User: What catches my eye on this target is a lysine on a helix, set among aromatic side chains: a positive charge in a greasy patch. The target is the Antitoxin Xre/MbcA/ParS-like toxin-binding domain-containing protein from Vibrio, and the binder is an 80-residue minibinder built of helices. What are the sequences?

Target: MRAEKNQLVQTLKSWGATQAQIDAILPNRGNACDKRPDHLKQRQHIIESIDECLQLLFPDERKRQYFMSHPSRTVFFTQRKPLDVLASGSISDLEQSYHSIRSMLCI
Starting binder: SNEEEEDDDEMDRALAQEVLDLIERHLRVLERMVRNRPKYRRMVRDFLRMVRRFKRRRASMAEVEAFRKFIRAFKRAVLQ

In silico complex, binder last:
Amino acid sequence: MRAEKNQLVQTLKSWGATQAQIDAILPNRGNACDKRPDHLKQRQHIIESIDECLQLLFPDERKRQYFMSHPSRTVFFTQRKPLDVLASGSISDLEQSYHSIRSMLCI
Amino acid sequence: SNEEEEDDDEMDRALAQEVLDLIERHLRVLERMVRNRPKYRRMVRDFLRMVRRFKRRRASMAEVEAFRKFIRAFKRAVLQ
């Protein structure tokens, strides 16, 4: 739904995402080769799950934006900015990013 | 610029302090789980000592992530 996509856009902006990154993370309906609505719902679930982990890790918004917008030294991100990894547009990259970030909450 | 790199390094170490706080909380839980197993209790206390050392010298995110993975490997190998 449009209200849900607008909420996802606001979440991505809260991480410091540029419009180009948002467009890559949430592709427009008309540009998708695959019209399966489950892909948007799956992206929504993963993004919301990442955001929950980020709020637990870094309650301070500035630290969350920094982490997502600067090269990360975690193994999965490999000195890449987490937002750039998400902007690949791949659901696999979204899932692996979630797993990497979630893993920082536990031993 | 040198000022931007110094600010990035300080923010990286500030993020690492947040992660070290989480690691410490998890280690306290693990310490209680192994309370009656002296060998493992001693090892967990050594990990807690390393957390304090990392906080004092303001370890980087890379160092903290390596430490967290080491603790995870210990937990998986010993407490499965």

Expert: The lysine is the target's Lys63, with Phe58, Tyr66 and Phe67 nearby. Arg73, Thr74 and Val75 lie in a loop, and the chain's end supplies Ser103 through Ile107. Binder helices 1 and 3 face this surface. Every shift in binding described here is a computed prediction, not a measurement, and so are the structures.

User: Take the first candidate, p.Glu65Asp + p.Arg68Ala, both on binder helix 3. Glu65 hardly meets target Thr74 and Met104, while Arg68 lies against Met104 and hydrogen-bonds to the backbone of Ser103 and Cys106. What happens?

Expert: It ranks far better than the start and becomes the running best. Asp65 now rests on target Thr74 and hydrogen-bonds to the backbone of Val75. Ala68 keeps only the Met104 contact, so Arg68's hydrogen bonds are gone. The shorter acid may suit the loop better, but the two changes came together and the gain can't be divided between them.

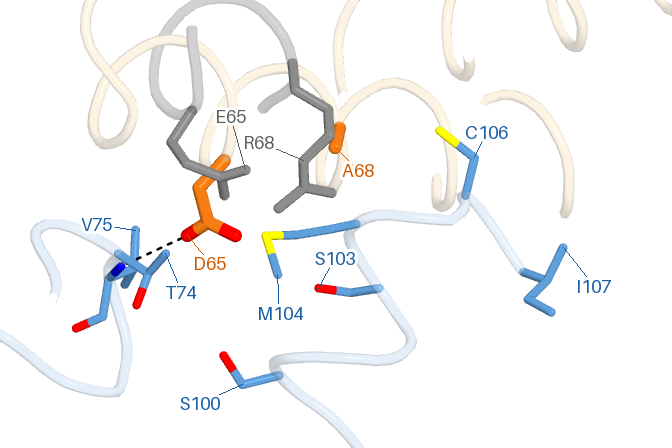
Close-up of p.Glu65Asp + p.Arg68Ala, with the old side chains in gray, the new ones in orange and target residues including Thr74, Val75, Ser103, Met104 and Cys106 in blue. Throughout, dashed lines are the polar contacts of just the one model drawn; the text goes by what most predictions agree on, which may be fewer bonds.

User: Next is p.Ala62Gly, alone, near the start of helix 3. Ala62 touches target Arg73. Does its methyl group matter?

Expert: The modelled interface improves, and Gly62 joins the running best. The new residue scarcely reaches Arg73, so a contact is lost while the ranking rises. The contacts don't explain that; perhaps the smaller residue simply relieves crowding beside the arginine.

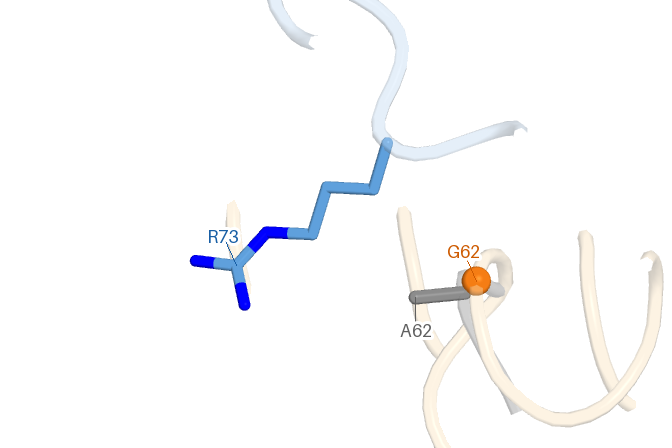
Close-up of p.Ala62Gly beside target Arg73.

User: Now p.Leu15Phe + p.Asp65Trp. Leu15, on helix 1, sits against target Phe58, Lys63, Tyr66 and Phe67. Asp65 has its Thr74 contact and its hydrogen bond to the Val75 backbone. Can larger aromatics do these jobs?

Expert: There is a large predicted loss, and the running best is unchanged. The model can't place this candidate reliably, so there are no new contacts to trust. Both side chains grow, and tryptophan lacks aspartate's charge, so poor fit is a reasonable suspicion, though the pair doesn't show which change does the harm.

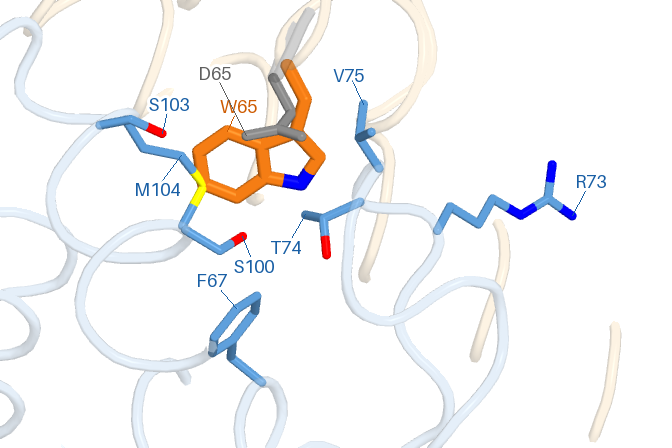
Close-up of p.Asp65Trp, from the candidate that also carries p.Leu15Phe, laid onto the earlier design's pose near target Thr74, Val75, Ser103 and Met104.

User: How about p.Asp9Arg + p.Gly62Ala? Asp9, on helix 1, forms a salt bridge with target Arg73, and Gly62 lies near the same arginine.

Expert: This one ranks worse, so Asp9 and Gly62 stay. Arg9 finds no lasting partner on the target, while Ala62 regains its contact with Arg73. Putting a positive charge where a negative one had paired with Arg73 is a likely cost, but the return of alanine may contribute too.

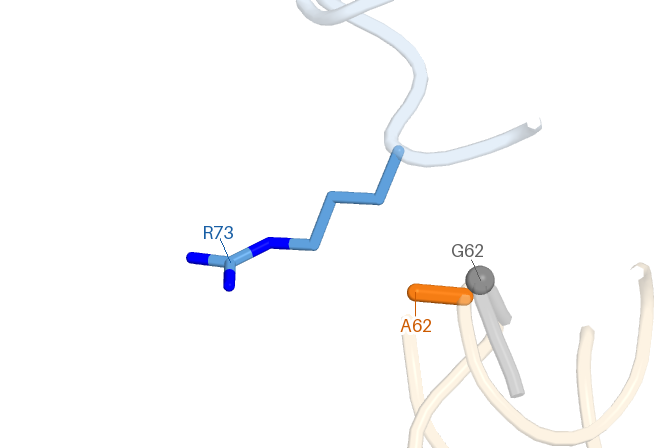
Close-up of p.Gly62Ala, from the candidate that also carries p.Asp9Arg, beside target Arg73.

User: Then p.Leu15Gly, by itself. The leucine still covers target Phe58, Lys63, Tyr66 and Phe67. What if that side chain is removed?

Expert: Computed binding goes down sharply, and Leu15 is retained. No dependable pose emerges, so the new contacts are unknown. With a single change, the loss does belong to this position: glycine has no side chain to cover the aromatic patch, which probably accounts for much of it.

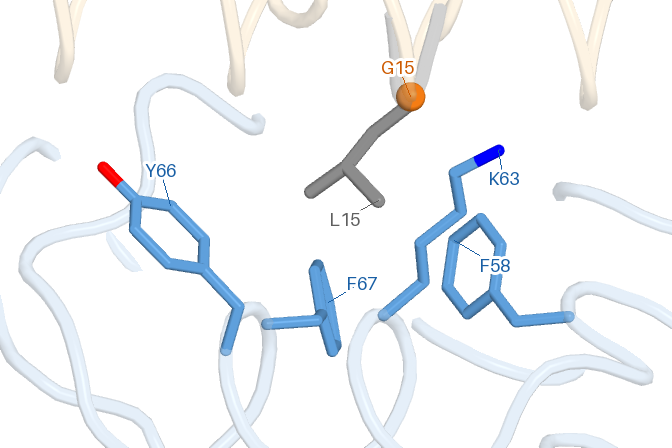
Close-up of p.Leu15Gly, laid onto the earlier design's pose, with target Phe58, Lys63, Tyr66 and Phe67.

User: The next candidate is p.Ala68Pro. Ala68 sits on helix 3 against target Met104. What does proline do there?

Expert: It is predicted to diminish binding severely, and Ala68 remains in the running best. Yet Pro68 touches more of the target: Ser103, Met104 and Cys106. Elsewhere, Lys69 loses its hydrogen bond to Ser103 and Val19 leaves Met104. Proline fits poorly inside a helix, so disturbance of helix 3 is the likelier reason, and the extra contacts don't make up for it.

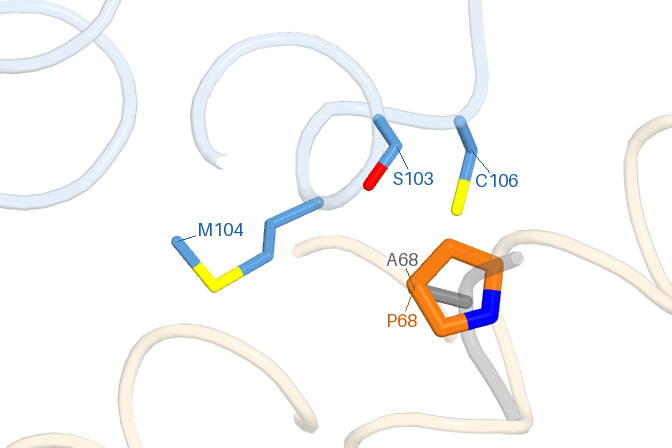
Close-up of p.Ala68Pro near target Ser103, Met104 and Cys106.

User: Consider p.Glu18Asp + p.Ala66Arg. Glu18, on helix 1, contacts target Phe58 and forms a salt bridge with Lys63, the lysine I began with. Ala66, on helix 3, only just meets Val75.

Expert: The pair ranks better, and both changes are carried forward. Asp18 preserves the salt bridge and the contacts with Phe58 and Lys63, while Arg66 now lies along target Val75. The longer side chain at 66 plausibly adds coverage, but nothing here separates its effect from that of the shorter acid at 18.

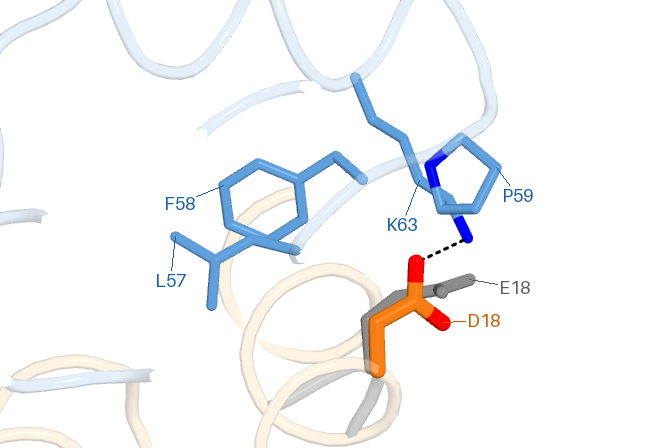
Close-up of p.Glu18Asp, from the candidate that also carries p.Ala66Arg, near target Leu57, Phe58, Pro59 and Lys63.

User: With Asp18 in place, what about p.Asp18Met? It would swap the salt bridge to target Lys63 for a greasy side chain, with Phe58 close by.

Expert: The modelled interface deteriorates badly, and Asp18 stays. The candidate has no trustworthy pose, so methionine's contacts can't be read. This is a single change, and the simplest inference is that Lys63 is left without its negative partner.

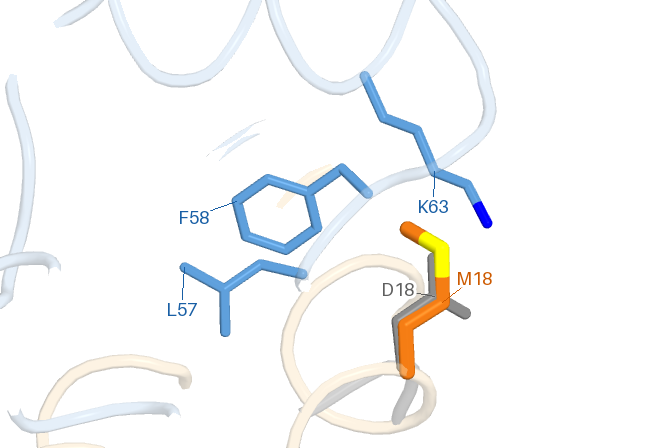
Close-up of p.Asp18Met, laid onto the earlier design's pose, near target Leu57, Phe58 and Lys63.

User: Another single change on helix 1: p.Met11Ser. Met11 rests on target Tyr66. Would a small polar residue serve?

Expert: It ranks far worse, leaving Met11 in the running best. Ser11 still touches Tyr66, so the contact survives in name. Serine is smaller and more polar, though, and probably covers the aromatic ring less well.

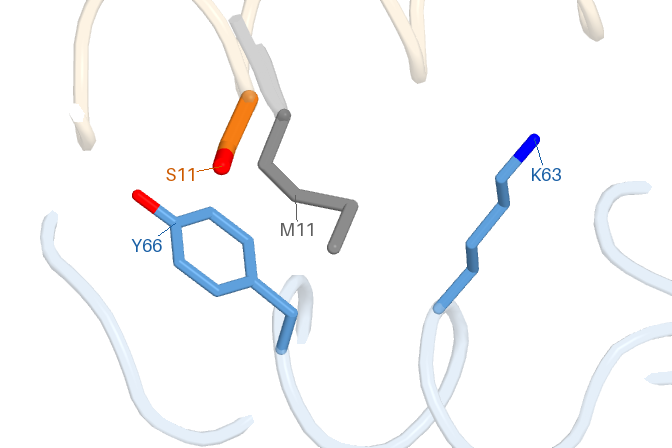
Close-up of p.Met11Ser near target Lys63 and Tyr66.

User: Now p.His26Asn + p.Lys69Met. His26, towards the end of helix 1, touches target Cys106. Lys69, on helix 3, contacts Ser103 and hydrogen-bonds to it.

Expert: There is a predicted loss, and neither change is kept. Asn26 moves to target Ile107 and Met69 to Val75. Binder Ile23 and Ile71 also reach Ile107, but Ala68 and Met61 both let go of Met104. Methionine can't replace lysine's hydrogen bond to Ser103, which may be part of the cost; the share owed to position 26 is unknown.

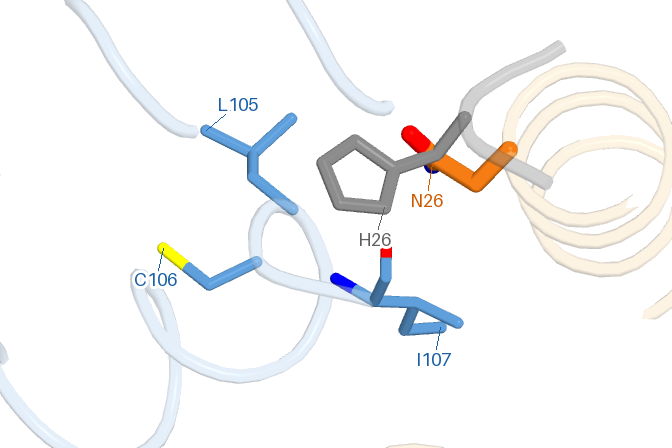
Close-up of p.His26Asn, from the candidate that also carries p.Lys69Met, near target Leu105, Cys106 and Ile107.

User: What of p.Asp12Arg + p.Asp65Lys? Asp12, on helix 1, has a salt bridge with target Arg73, and Asp65 holds Thr74 and the Val75 backbone. Both acids become bases.

Expert: Computed binding goes down by a wide margin, so both aspartates remain. Once more, no pose is reliable enough to supply new contacts. Two added positive charges near Arg73 would be expected to repel it, though the candidate can't say which is worse.

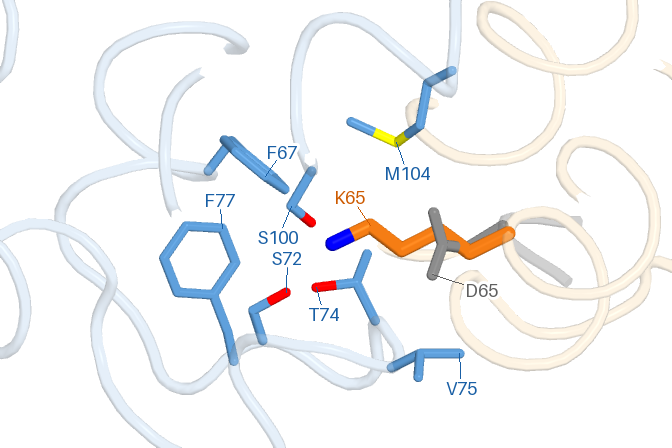
Close-up of p.Asp65Lys, from the candidate that also carries p.Asp12Arg, laid onto the earlier design's pose near target Thr74, Val75, Ser100 and Met104.

User: Then p.Leu22Trp + p.Met61Leu. Leu22, on helix 1, touches target Leu105, and Met61, on helix 3, touches Phe67 and Met104.

Expert: This pair is predicted to boost binding, and it becomes the running best. Trp22 spans target Leu56 and Leu105 and hydrogen-bonds to the Leu105 backbone. Leu61 keeps Phe67 and exchanges Met104 for Thr74. Tryptophan's broad aromatic surface is a plausible help among leucines, but the credit is shared.

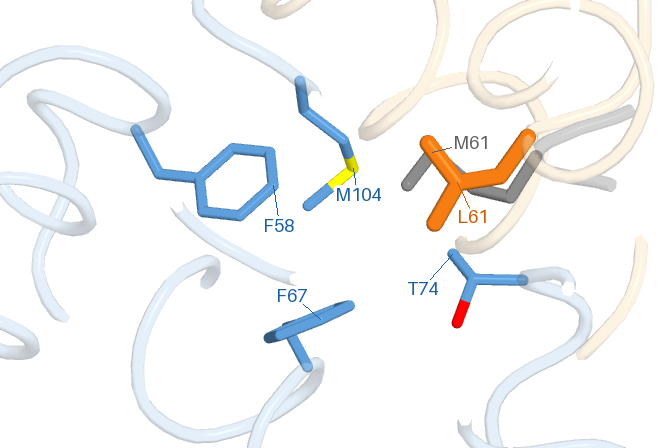
Close-up of p.Met61Leu, from the candidate that also carries p.Leu22Trp, near target Phe58, Phe67, Thr74 and Met104.

User: Does the tryptophan need to be there? Try p.Trp22Ile + p.Lys69Met, which gives up Trp22's contacts with target Leu56 and Leu105 as well as Lys69's hydrogen bond to Ser103.

Expert: The candidate ranks worse, and Trp22 and Lys69 are kept. Ile22 touches target Leu57 and Leu105, without the backbone hydrogen bond; Met69 again turns to Val75. Both replacements lose a hydrogen bond, so either could be responsible.

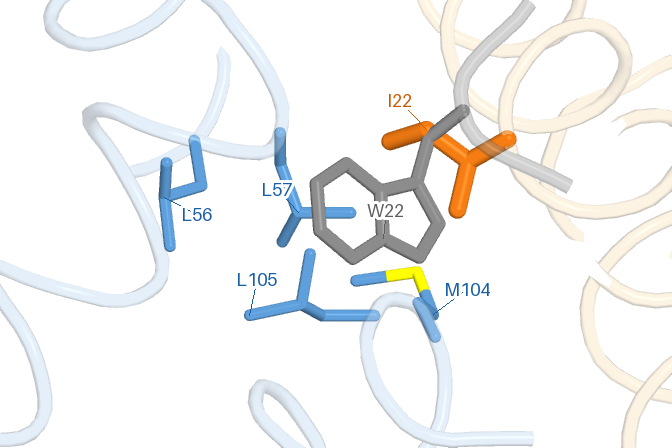
Close-up of p.Trp22Ile, from the candidate that also carries p.Lys69Met, near target Leu56, Leu57, Met104 and Leu105.

User: Keep Lys69, then, and test p.Trp22Ile + p.Pro38Gly. Trp22 has the same contacts as before, and Pro38, on helix 2, has no steady contact with the target.

Expert: The ranking hardly moves, so the running best stands. Ile22 again meets target Leu57 and Leu105, and Gly38 meets nothing. Asp12 regains a salt bridge with Arg73, and His26 a hydrogen bond to the Leu105 backbone, which might offset what Trp22 gave up. Isoleucine at 22 therefore looks tolerable, which casts more suspicion on Lys69Met in the previous candidate.

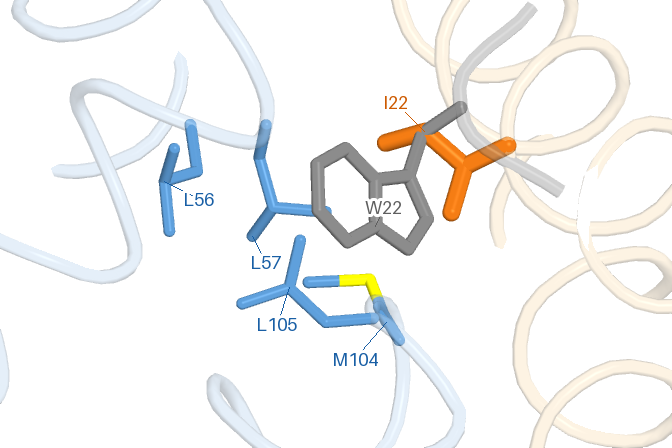
Close-up of p.Trp22Ile, from the candidate that also carries p.Pro38Gly, near target Leu56, Leu57, Met104 and Leu105.

User: Next, p.Asp8Glu + p.Ala16Gly, both on helix 1. Asp8 hydrogen-bonds to target Tyr66; Ala16 makes no steady contact.

Expert: No real change is predicted, and the running best is kept as it is. Glu8 only grazes Tyr66, and Gly16 remains clear of the target. Lys69 picks up a hydrogen bond to the Ser100 backbone, which may compensate. On this evidence, the Asp8 hydrogen bond doesn't look essential.

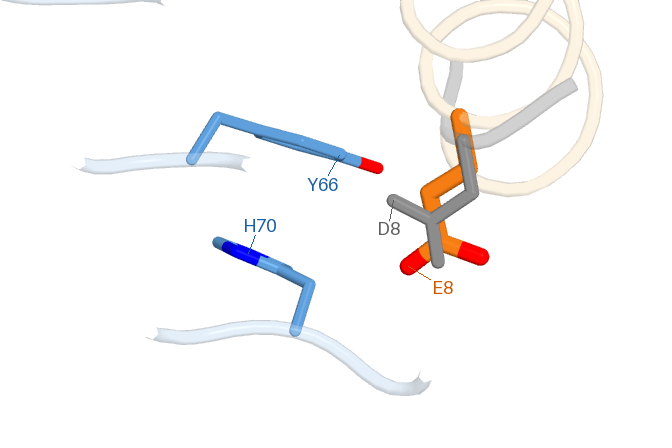
Close-up of p.Asp8Glu, from the candidate that also carries p.Ala16Gly, near target Tyr66 and His70.

User: And p.Arg25Lys + p.Ala68Ile? Arg25, on helix 1, has only a marginal contact with target Leu56, while Ala68 sits on Met104. Isoleucine would offer more greasy surface.

Expert: It ranks worse, and Ala68 holds its place. Ile68 does reach further, to target Ser103, Met104 and Ile107, while Lys25 touches nothing steadily. Meanwhile Arg66 loses Val75, and Trp22's hydrogen bond shifts from the Leu105 backbone to that of Leu56. The bulkier residue may push the neighbouring contacts out of place, though Arg25Lys could have a part in it.

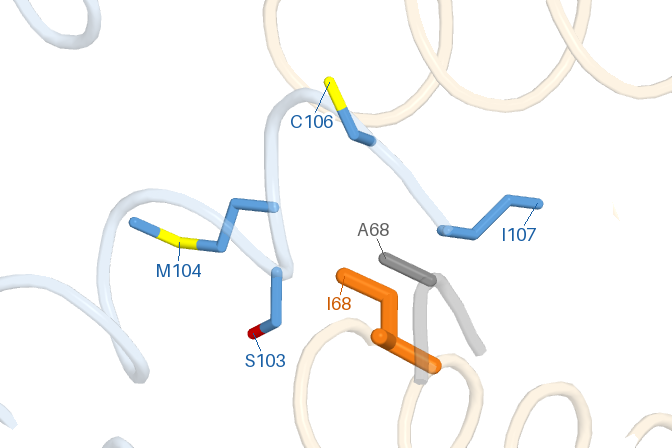
Close-up of p.Ala68Ile, from the candidate that also carries p.Arg25Lys, near target Ser103, Met104, Cys106 and Ile107.

User: What about p.Asp7Ala + p.Phe70Arg? Asp7 is on helix 1 and Phe70 on helix 3, and neither has a steady contact with the target.

Expert: The predicted ranking is level with the running best, which doesn't change. Ala7 and Arg70 make no steady contact either, so a flat result is unsurprising at two places away from the interface.

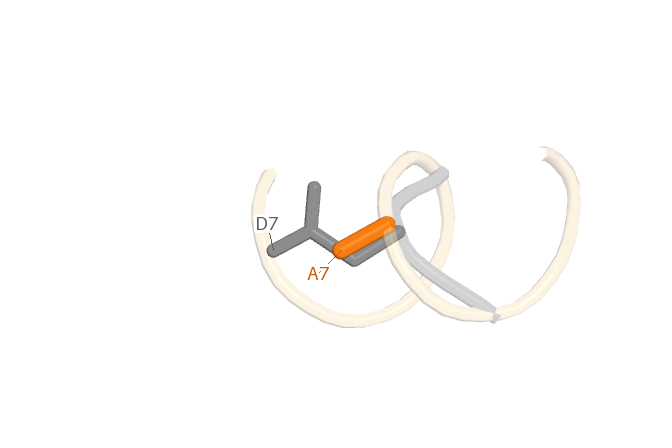
Close-up of p.Asp7Ala, from the candidate that also carries p.Phe70Arg, with no target residue close enough to be drawn.

User: Which design is the overall best, then?

Expert: It is the one that brought in Trp22 and Leu61. Relative to the start it carries p.Glu18Asp + p.Leu22Trp + p.Met61Leu + p.Ala62Gly + p.Glu65Asp + p.Ala66Arg + p.Arg68Ala, and it ranks far better in the predictions.

Final binder: SNEEEEDDDEMDRALAQDVLDWIERHLRVLERMVRNRPKYRRMVRDFLRMVRRFKRRRASLGEVDRFAKFIRAFKRAVLQ

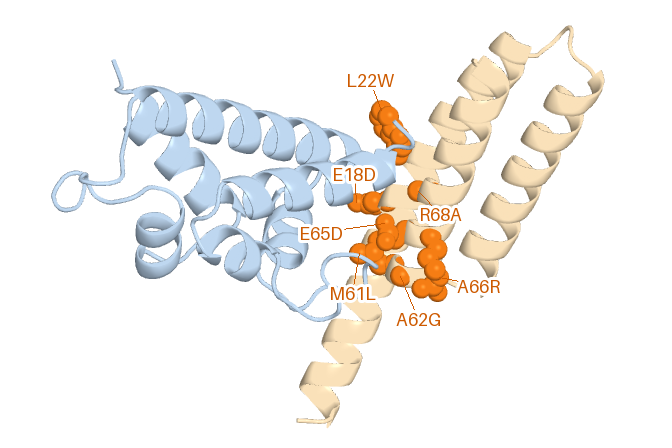
The whole final complex, with the target in pale blue, the binder in pale orange and the side chains that differ from the start shown as orange spheres.

User: So what does this target want from a binder?

Expert: The predictions favor a greasy centre ringed by well-placed charges. On helix 1, Leu15 and Met11 cover the target's aromatic patch; losing either side chain to something small costs a great deal, and phenylalanine at 15 appears only in a failing pair. Position 18 needs an acid for Lys63. Acids at 9 and 12 suit Arg73, and the candidates that put arginine there fare worse, though always with a second change.

On helix 3, the predictions favor aspartate at 65, beside Thr74 and Val75; tryptophan and lysine there both belong to candidates that rank far worse, each with a partner change. Position 68 wants to stay small: proline is harmful alone, and isoleucine ranks worse in a pair, even though both add contacts. Glycine at 62 is favored over alanine. Lysine at 69 seems worth keeping for Ser103, since both pairs that replace it with methionine rank worse. At 22, tryptophan arrives with a gain, yet isoleucine can come close.

Avoid positive charge facing Arg73, loss of the acid facing Lys63, and bulk or proline at 68. And don't judge a change by its number of contacts alone: here, some that touch more of the target are predicted to bind less well.